# Mutating a nanobody against an HPt domain-containing protein from Flavobacteriales

Target, an HPt domain-containing protein (possibly one domain of it): MDKHYDLTYLHQVFHGQEAKVRRIVALFVARAEVLDRQMMSCIRQSRLFDLHPVATTLSAGVRMLGLTSLESLVQDIERCSKERVDMHRLPALVSQLHGSLNAVCQSMSQDLARS

Starting nanobody binder, numbered sequentially along its chain: QVQLVESGGGPVEAGGSLRLSCAASGRTSSIKLMAWFRQAPGKEREFLSVLNWKNGSTSIADSVKGRFTMSRDPAKITVYLQMNGLKPEDTAVYYCAANEVELFPGVGYPEDYDDWGQGTQVTVSS

Predicted structure:
Amino acid sequence: MDKHYDLTYLHQVFHGQEAKVRRIVALFVARAEVLDRQMMSCIRQSRLFDLHPVATTLSAGVRMLGLTSLESLVQDIERCSKERVDMHRLPALVSQLHGSLNAVCQSMSQDLARS
Amino acid sequence: QVQLVESGGGPVEAGGSLRLSCAASGRTSSIKLMAWFRQAPGKEREFLSVLNWKNGSTSIADSVKGRFTMSRDPAKITVYLQMNGLKPEDTAVYYCAANEVELFPGVGYPEDYDDWGQGTQVTVSS
Repeated sequence: MDKHYDLTYLHQVFHGQEAKVRRIVALFVARAEVLDRQMMSCIRQSRLFDLHPVATTLSAGVRMLGLTSLESLVQDIERCSKERVDMHRLPALVSQLHGSLNAVCQSMSQDLARS
Repeated sequence: QVQLVESGGGPVEAGGSLRLSCAASGRTSSIKLMAWFRQAPGKEREFLSVLNWKNGSTSIADSVKGRFTMSRDPAKITVYLQMNGLKPEDTAVYYCAANEVELFPGVGYPEDYDDWGQGTQVTVSS
């Protein structure tokens, strides 16, 4: 009961086909790591406008897996980078997302390994 | 829950045309995307085309743009790949794929698809 994510939708779609659900979770973990590195690179190189497409991609997966704790953070990054407002906040927002996303992905990876 | 069956492959001479079909059955109401891939011997599966089932829009890989066209018959839950100007390098097993969850937009990778057909062989002779 201490999970950061919700697989109810995926179990409904796949009708208990656990291998398919596990594949989607594994795909999210792999792609989230890539997206996280891309956002950190954007911050290090001051390419703040490049954050928007990366954040939009991550937002889709965050919503699908019920990662409500990350949703507002990703939306803030997406909004700031798309609308070019409060851009001074982006380094701190990306840093916070890096920590939270890493914790969620570690939890998902541990759950995948238990079977 | 979703089964895909490709048909329409076979031998064809260079410059010729083929139309592949992929019929979906089972729990088809959950399908989000349908796609065509191909795999030549010793190579990875190559993305060719994807169709968004909701609105019918398609995207075609640059390598075959202008020669291949994807379409659908919504009444039969069937997609097609029209292949014109075929070349010997088009020789491959052609696969239909579908997903029921679109985790990330703009999917052109095999791992983005949950269901796959058995494939249909296309052999282009010179």

Every structure and binding outcome here comes from computation rather than experiment.

## Design 1: phenylalanine in place of Arg27, aspartate in place of Glu111

Q: Do these binder mutations leave predicted binding unchanged?

A: Yes, roughly, so the starting sequence remains the working design. In CDR1, Arg27 rests against target His15, while phenylalanine finds no steady partner. In CDR3, the shorter Asp111 keeps a backbone hydrogen bond to target Arg23 but loses the salt bridge to target Arg31. Both lost contacts appear dispensable.

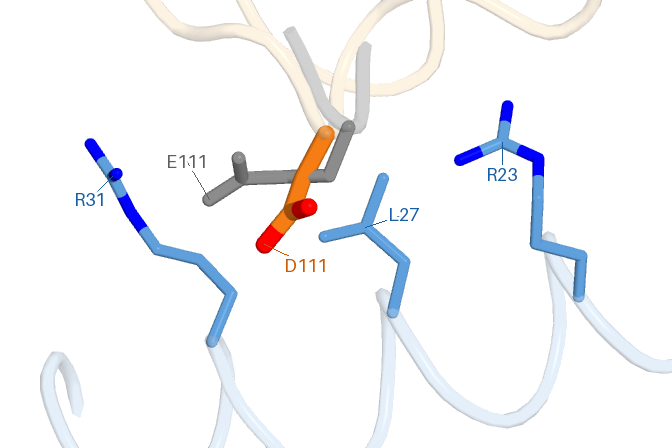
Aspartate in place of Glu111, with the old side chain gray, the new one orange, and target Arg23, Leu27 and Arg31 blue. Here and below, any dashes link polar atoms that lie close in one sampled model; the text counts only contacts that most of the models share.

## Design 2: tyrosine in place of Glu100, arginine in place of Tyr109

Q: Is this pair predicted to be deleterious to binding?

A: Yes, deleterious, and it is dropped. In CDR3, Glu100 lies against target Phe14 and Tyr109 against target Arg31. The variant cannot be placed reliably, but an arginine facing another arginine may be repelled.

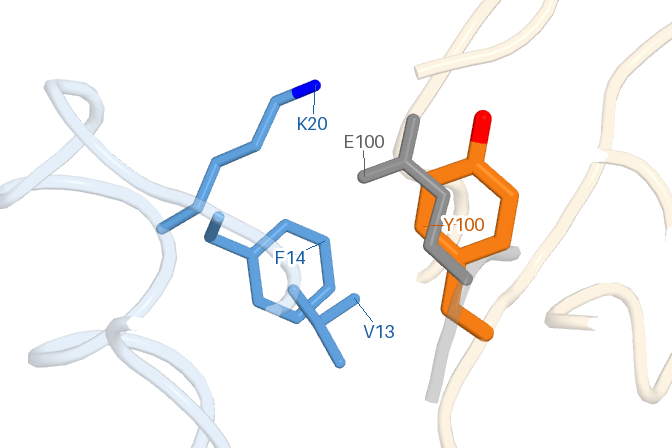
Tyrosine in place of Glu100, with target Val13, Phe14 and Lys20.

## Design 3: asparagine in place of Ser30, leucine in place of Glu100

Q: Which direction does predicted affinity move?

A: Upward, and this becomes the working design. Leu100 keeps glutamate's contact with target Phe14 and adds target Val13, plausibly because a nonpolar side chain suits these greasy neighbors. Asn30 in CDR1 also reaches target Val13, where serine had no steady contact, so either mutation could be responsible.

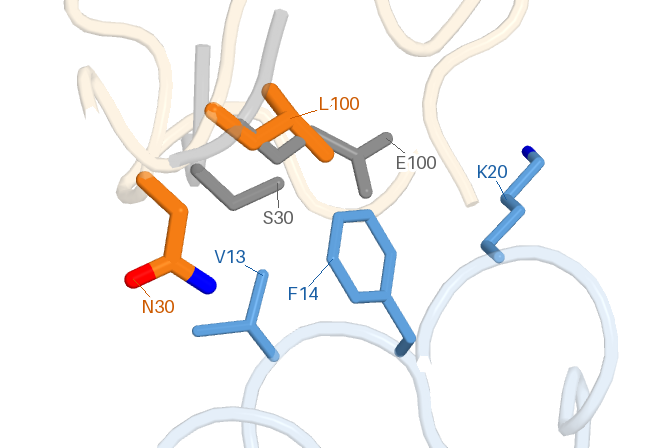
Leucine in place of Glu100 and asparagine in place of Ser30, with target Val13, Phe14 and Lys20.

## Design 4: glutamate in place of Leu103, histidine in place of Asp112

Q: Is this variant predicted to bind more tightly or more loosely than the working design?

A: Much more loosely, so it is set aside. In CDR3, Leu103 nestles among target Ile24, Leu27, Phe28 and Met64, and Asp112 forms a salt bridge with target Arg31. No reliable pose emerges, but burying a charge and removing an ion pair could both be costly.

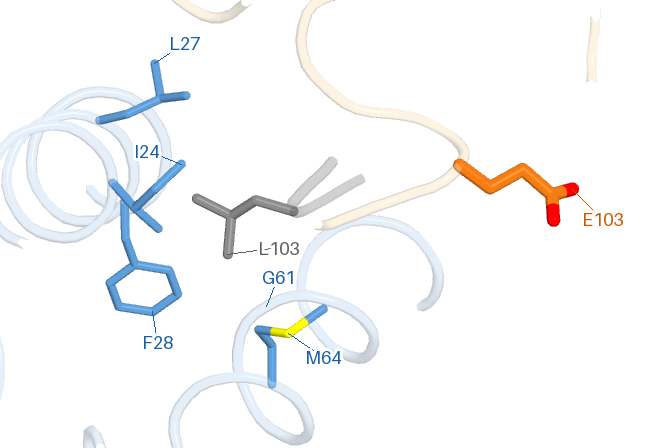
Glutamate in place of Leu103, overlaid on the earlier pose, with target Ile24, Leu27, Phe28 and Met64.

## Design 5: glutamate in place of Leu100, threonine in place of Gly108

Q: Could these CDR3 mutations weaken the modelled interaction?

A: Unlikely; it stays similar, and Design 3 is retained. Glu100 keeps target Phe14 but loses Val13, while neither residue at binder position 108 makes steady contact. Shifts elsewhere may compensate: binder Asn30 trades packing for hydrogen bonds to target His15 and the Val13 backbone, and binder Val101 reaches target Ile24.

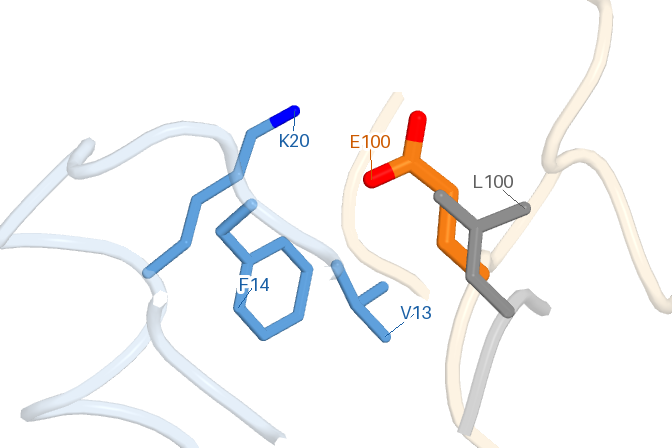
Glutamate in place of Leu100, with target Val13, Phe14 and Lys20.

## Design 6: proline in place of Val101, valine in place of Pro105

Q: Does this exchange leave predicted binding unchanged?

A: No, it falls steeply, and the exchange is discarded. Val101 contacts target Leu10, Phe14 and Met64, while Pro105 sits on target Thr57. The variant's placement is uncertain. Proline restricts the backbone, so moving it may reshape CDR3 even though both positions stay nonpolar.

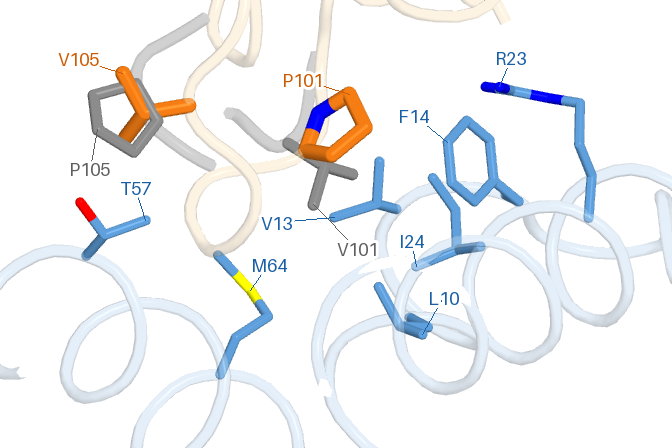
Proline in place of Val101 and valine in place of Pro105, overlaid on the earlier pose, with target Leu10, Phe14, Thr57 and Met64.

## Design 7: leucine in place of Trp53, alanine in place of Asn99

Q: Are these mutations deleterious to predicted binding?

A: No, they are strongly advantageous and give the new working design. Neither position, 53 in CDR2 or 99 in CDR3, contacts the target steadily before or after. Binder Asn30 and Val101 shift as in Design 5, which brought no gain, so contacts do not explain this result. An effect on loop shape is possible.

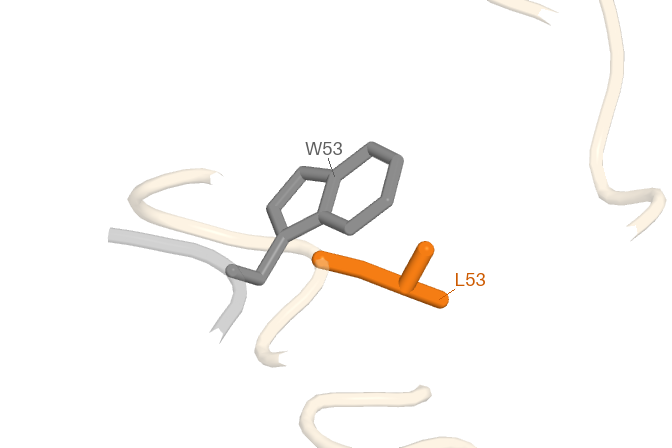
Leucine in place of Trp53, with no target residue close enough to draw.

## Design 8: glutamine in place of Glu102, threonine in place of Leu103

Q: Which way does computed affinity move with these CDR3 mutations?

A: Sharply downward, so Design 7 stays. Position 102 only grazes target Met64 either way. Small, polar Thr103 retains target Ile24 but loses Leu27, Phe28 and Met64, making an underfilled hydrophobic site the likelier cause. Binder Glu111 also loses its salt bridge to target Arg31.

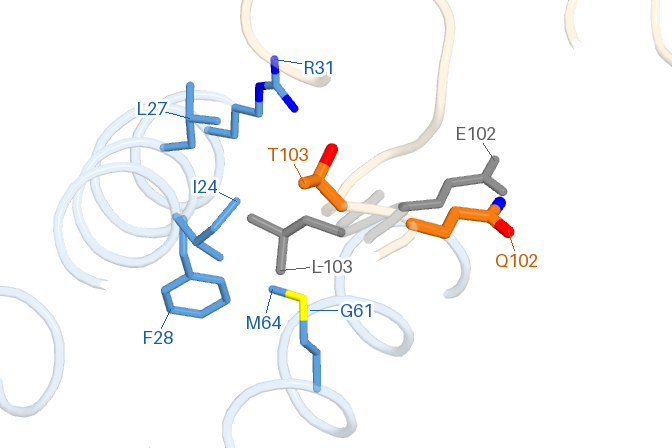
Threonine in place of Leu103 and glutamine in place of Glu102, with target Ile24, Leu27, Phe28 and Met64.

## Design 9: alanine in place of Asn30, serine in place of Pro105

Q: Should this variant bind more tightly or more loosely than the working design?

A: More loosely, the prediction says, and it is dropped. Ala30 cannot make asparagine's hydrogen bonds to target His15 and the Val13 backbone, although binder Arg27 picks up the latter. Pro105 covers target Thr57 and Ala60, whereas serine merely brushes Thr57. Either loss could matter.

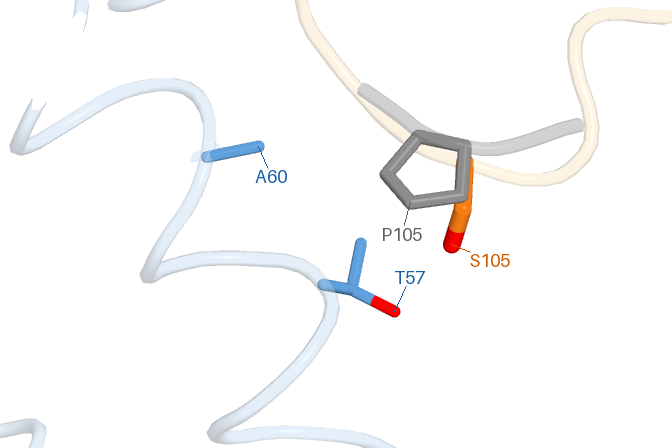
Serine in place of Pro105, with target Thr57 and Ala60.

## Design 10: arginine in place of Pro105, glutamate in place of Asp115

Q: Could this pair weaken the predicted interaction?

A: Yes, it likely does, and is not kept. In CDR3, Glu115 preserves aspartate's salt bridge with target Lys20. Arg105 only skims target Thr56 and Thr57, giving up proline's close fit on Thr57 and Ala60, and binder Asn30 loses its hydrogen bonds. Proline's compact ring may suit this helix surface better.

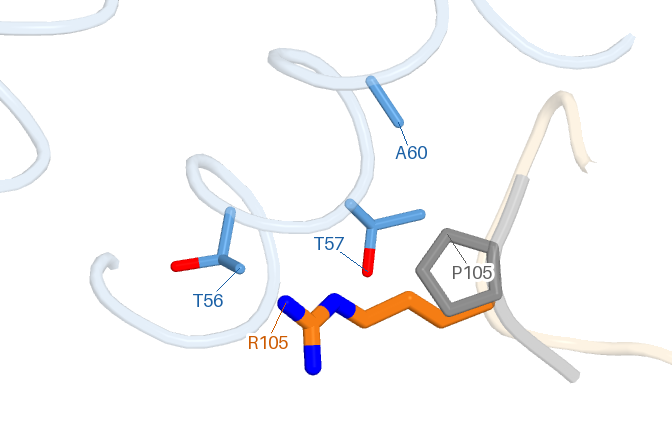
Arginine in place of Pro105, with target Thr56, Thr57 and Ala60.

## Design 11: aspartate in place of Leu100, glutamine in place of Glu111

Q: Is computed binding unchanged by these mutations?

A: No, it drops greatly, and Design 7 stands. Asp100 abandons target Val13 and Phe14 for a salt bridge with target Lys20. Neutral Gln111 loses both the backbone hydrogen bond to target Arg23 and the bridge to Arg31, and several CDR1 contacts vanish. The new ion pair apparently cannot offset these losses.

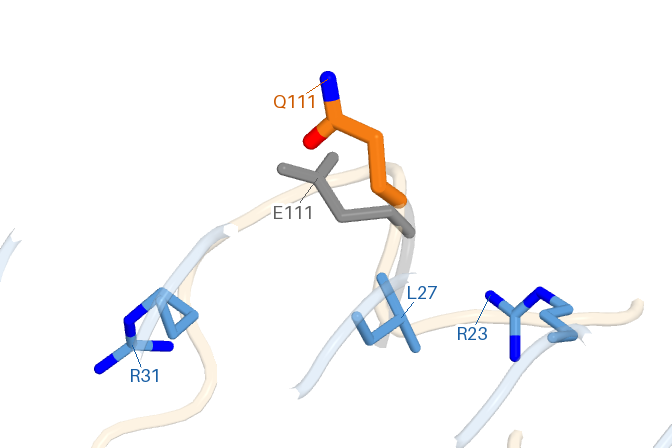
Glutamine in place of Glu111, with target Arg23, Leu27 and Arg31.

## Design 12: threonine in place of Arg27, aspartate in place of Glu111

Q: Is this pair expected to be deleterious to binding?

A: No, it is advantageous, and becomes the working design. Thr27 only brushes target His15, giving up arginine's packing and hydrogen bond. Asp111 again keeps its backbone bond to target Arg23 without bridging to Arg31. Lost contacts do not explain a gain, and Asp111 brought no evident benefit in Design 1, with a different partner and background.

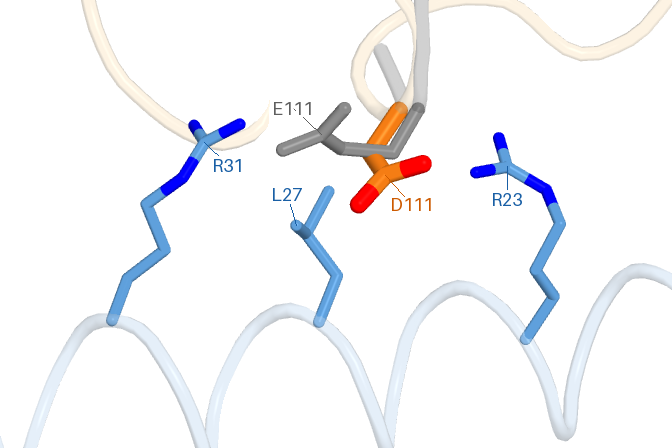
Aspartate in place of Glu111, with target Arg23, Leu27 and Arg31.

## Design 13: histidine in place of Asn30, alanine in place of Tyr109

Q: In which direction does modelled affinity move?

A: Downward, so Design 12 stays. His30 leans on target Val13 but lacks asparagine's hydrogen bonds to that residue's backbone and to target His15. Ala109 loses tyrosine's by now faint contact with target Arg31. The hydrogen bonds seem the greater loss, though neither mutation is tested alone.

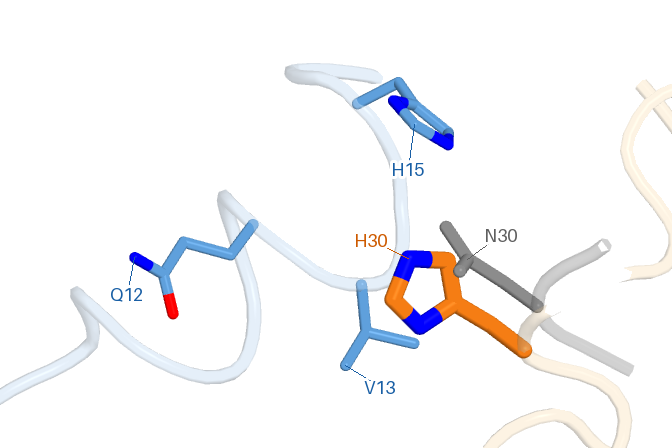
Histidine in place of Asn30, with target Gln12, Val13 and His15.

## Design 14: valine in place of Phe104, valine in place of Tyr109

Q: Is predicted binding tighter or looser than the working design's?

A: Far looser, and the variant is set aside. Phe104 in CDR3 spans target Phe28, Arg31, Leu35, Thr57 and Gly61, while Tyr109 hardly meets the target. No trustworthy pose results, but valine is probably too small to replace the ring at 104.

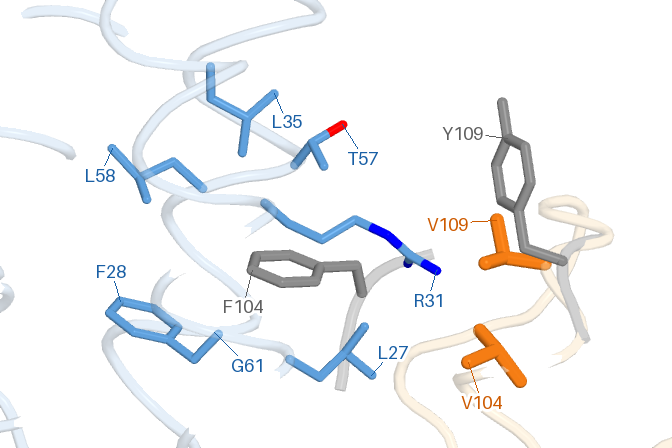
Valine in place of Phe104 and of Tyr109, overlaid on the earlier pose, with target Phe28, Arg31, Leu35, Thr57 and Gly61.

## Design 15: valine in place of Glu102, threonine in place of Asp112

Q: Could these mutations weaken the computed interaction?

A: Yes, considerably, so neither is kept. Val102 grazes target Met64 just as glutamate does. Thr112 loses the salt bridge to target Arg31, while binder Leu103 and Phe104 slip from target Ile24 and Gly61, respectively. Aspartate may help seat the loop, although removing Glu102's charge could also contribute.

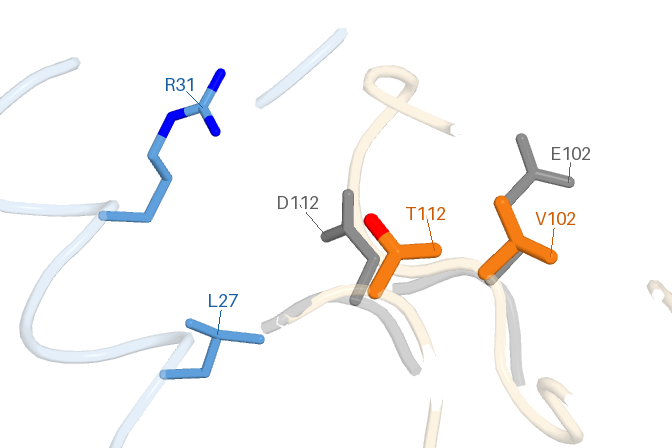
Threonine in place of Asp112 and valine in place of Glu102, with target Leu27 and Arg31.

## Design 16: glutamate in place of Leu100, glutamate in place of Asp111

Q: Does restoring these starting residues leave predicted binding unchanged?

A: No, it goes far down, and Design 12 remains. Glu100 holds target Phe14 but loses Val13. Glu111 keeps the backbone bond to target Arg23 without regaining its salt bridge. These small changes hardly explain so large a drop, and Glu100 was tolerated in Design 5, so context seems to matter.

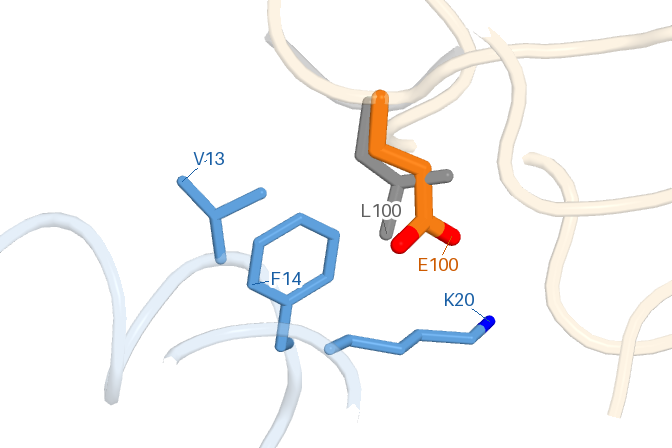
Glutamate in place of Leu100, with target Val13, Phe14 and Lys20.

## Design 17: tyrosine in place of Phe104, tyrosine in place of Asp111

Q: Are these tyrosines predicted to be deleterious to binding?

A: Yes, severely, and they are dropped. The variant has no dependable pose. Tyr104's hydroxyl may fit poorly where phenylalanine meets target Phe28 and Leu35. Alternatively, bulky, neutral Tyr111 may disturb the backbone bond that aspartate makes to target Arg23.

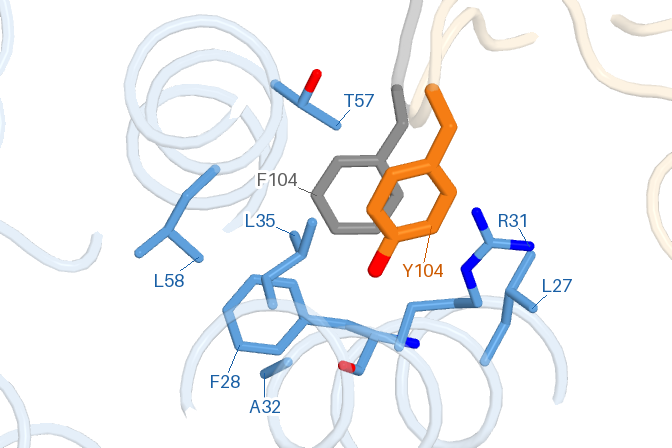
Tyrosine in place of Phe104, with target Phe28, Arg31, Leu35 and Thr57.

## Design 18: aspartate in place of Leu103, asparagine in place of Asp114

Q: Which direction does predicted affinity take?

A: Steeply downward, leaving the working design as it is. The variant cannot be positioned reliably. Asp103 would bring charge to leucine's nonpolar site among target Ile24, Leu27, Phe28 and Met64. In CDR3, Asp114 touches target Phe14 and forms a salt bridge with Arg23, which neutral asparagine cannot do.

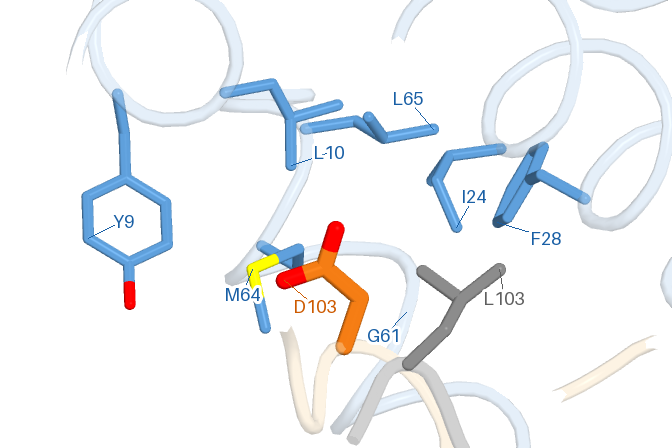
Aspartate in place of Leu103, overlaid on the earlier pose, with target Ile24, Phe28, Gly61 and Met64.

## The resulting binder

Design 12, which also carries the mutations of Designs 3 and 7, is the best overall. It is predicted to bind far better than the start, with moderate confidence in its interface.

Its sequence: QVQLVESGGGPVEAGGSLRLSCAASGTTSNIKLMAWFRQAPGKEREFLSVLNLKNGSTSIADSVKGRFTMSRDPAKITVYLQMNGLKPEDTAVYYCAAALVELFPGVGYPDDYDDWGQGTQVTVSS

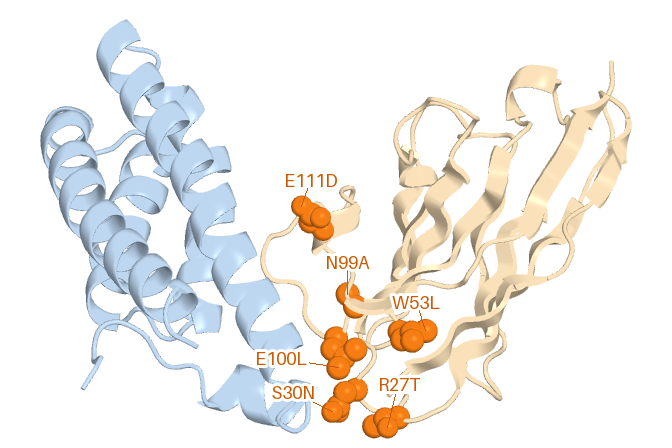
The whole final complex, with the target pale blue, the binder pale orange, and side chains that differ from the start as orange spheres.

## What this target wants

The predictions favor a nonpolar CDR3 core. Binder Leu103 fits among target Ile24, Leu27, Phe28 and Met64, and Phe104 spreads from target Phe28 to Gly61. Beside them, Leu100 and Val101 cover target Val13 and Phe14, and compact Pro105 rests on target Thr57 and Ala60.

Around that core, they favor acidic side chains: binder Asp112, Asp114 and Asp115 pair with target Arg31, Arg23 and Lys20, respectively. Binder Asp111 contributes a backbone hydrogen bond, and Asn30 suits the target's Val13 backbone and His15. Away from the interface, Leu53 and Ala99 are favored together.

They argue against polar or charged residues at binder position 103, replacing Phe104 or Pro105, and neutralizing the acids at 111, 112 or 114. Because the mutations come in pairs, each preference for a single position remains an inference.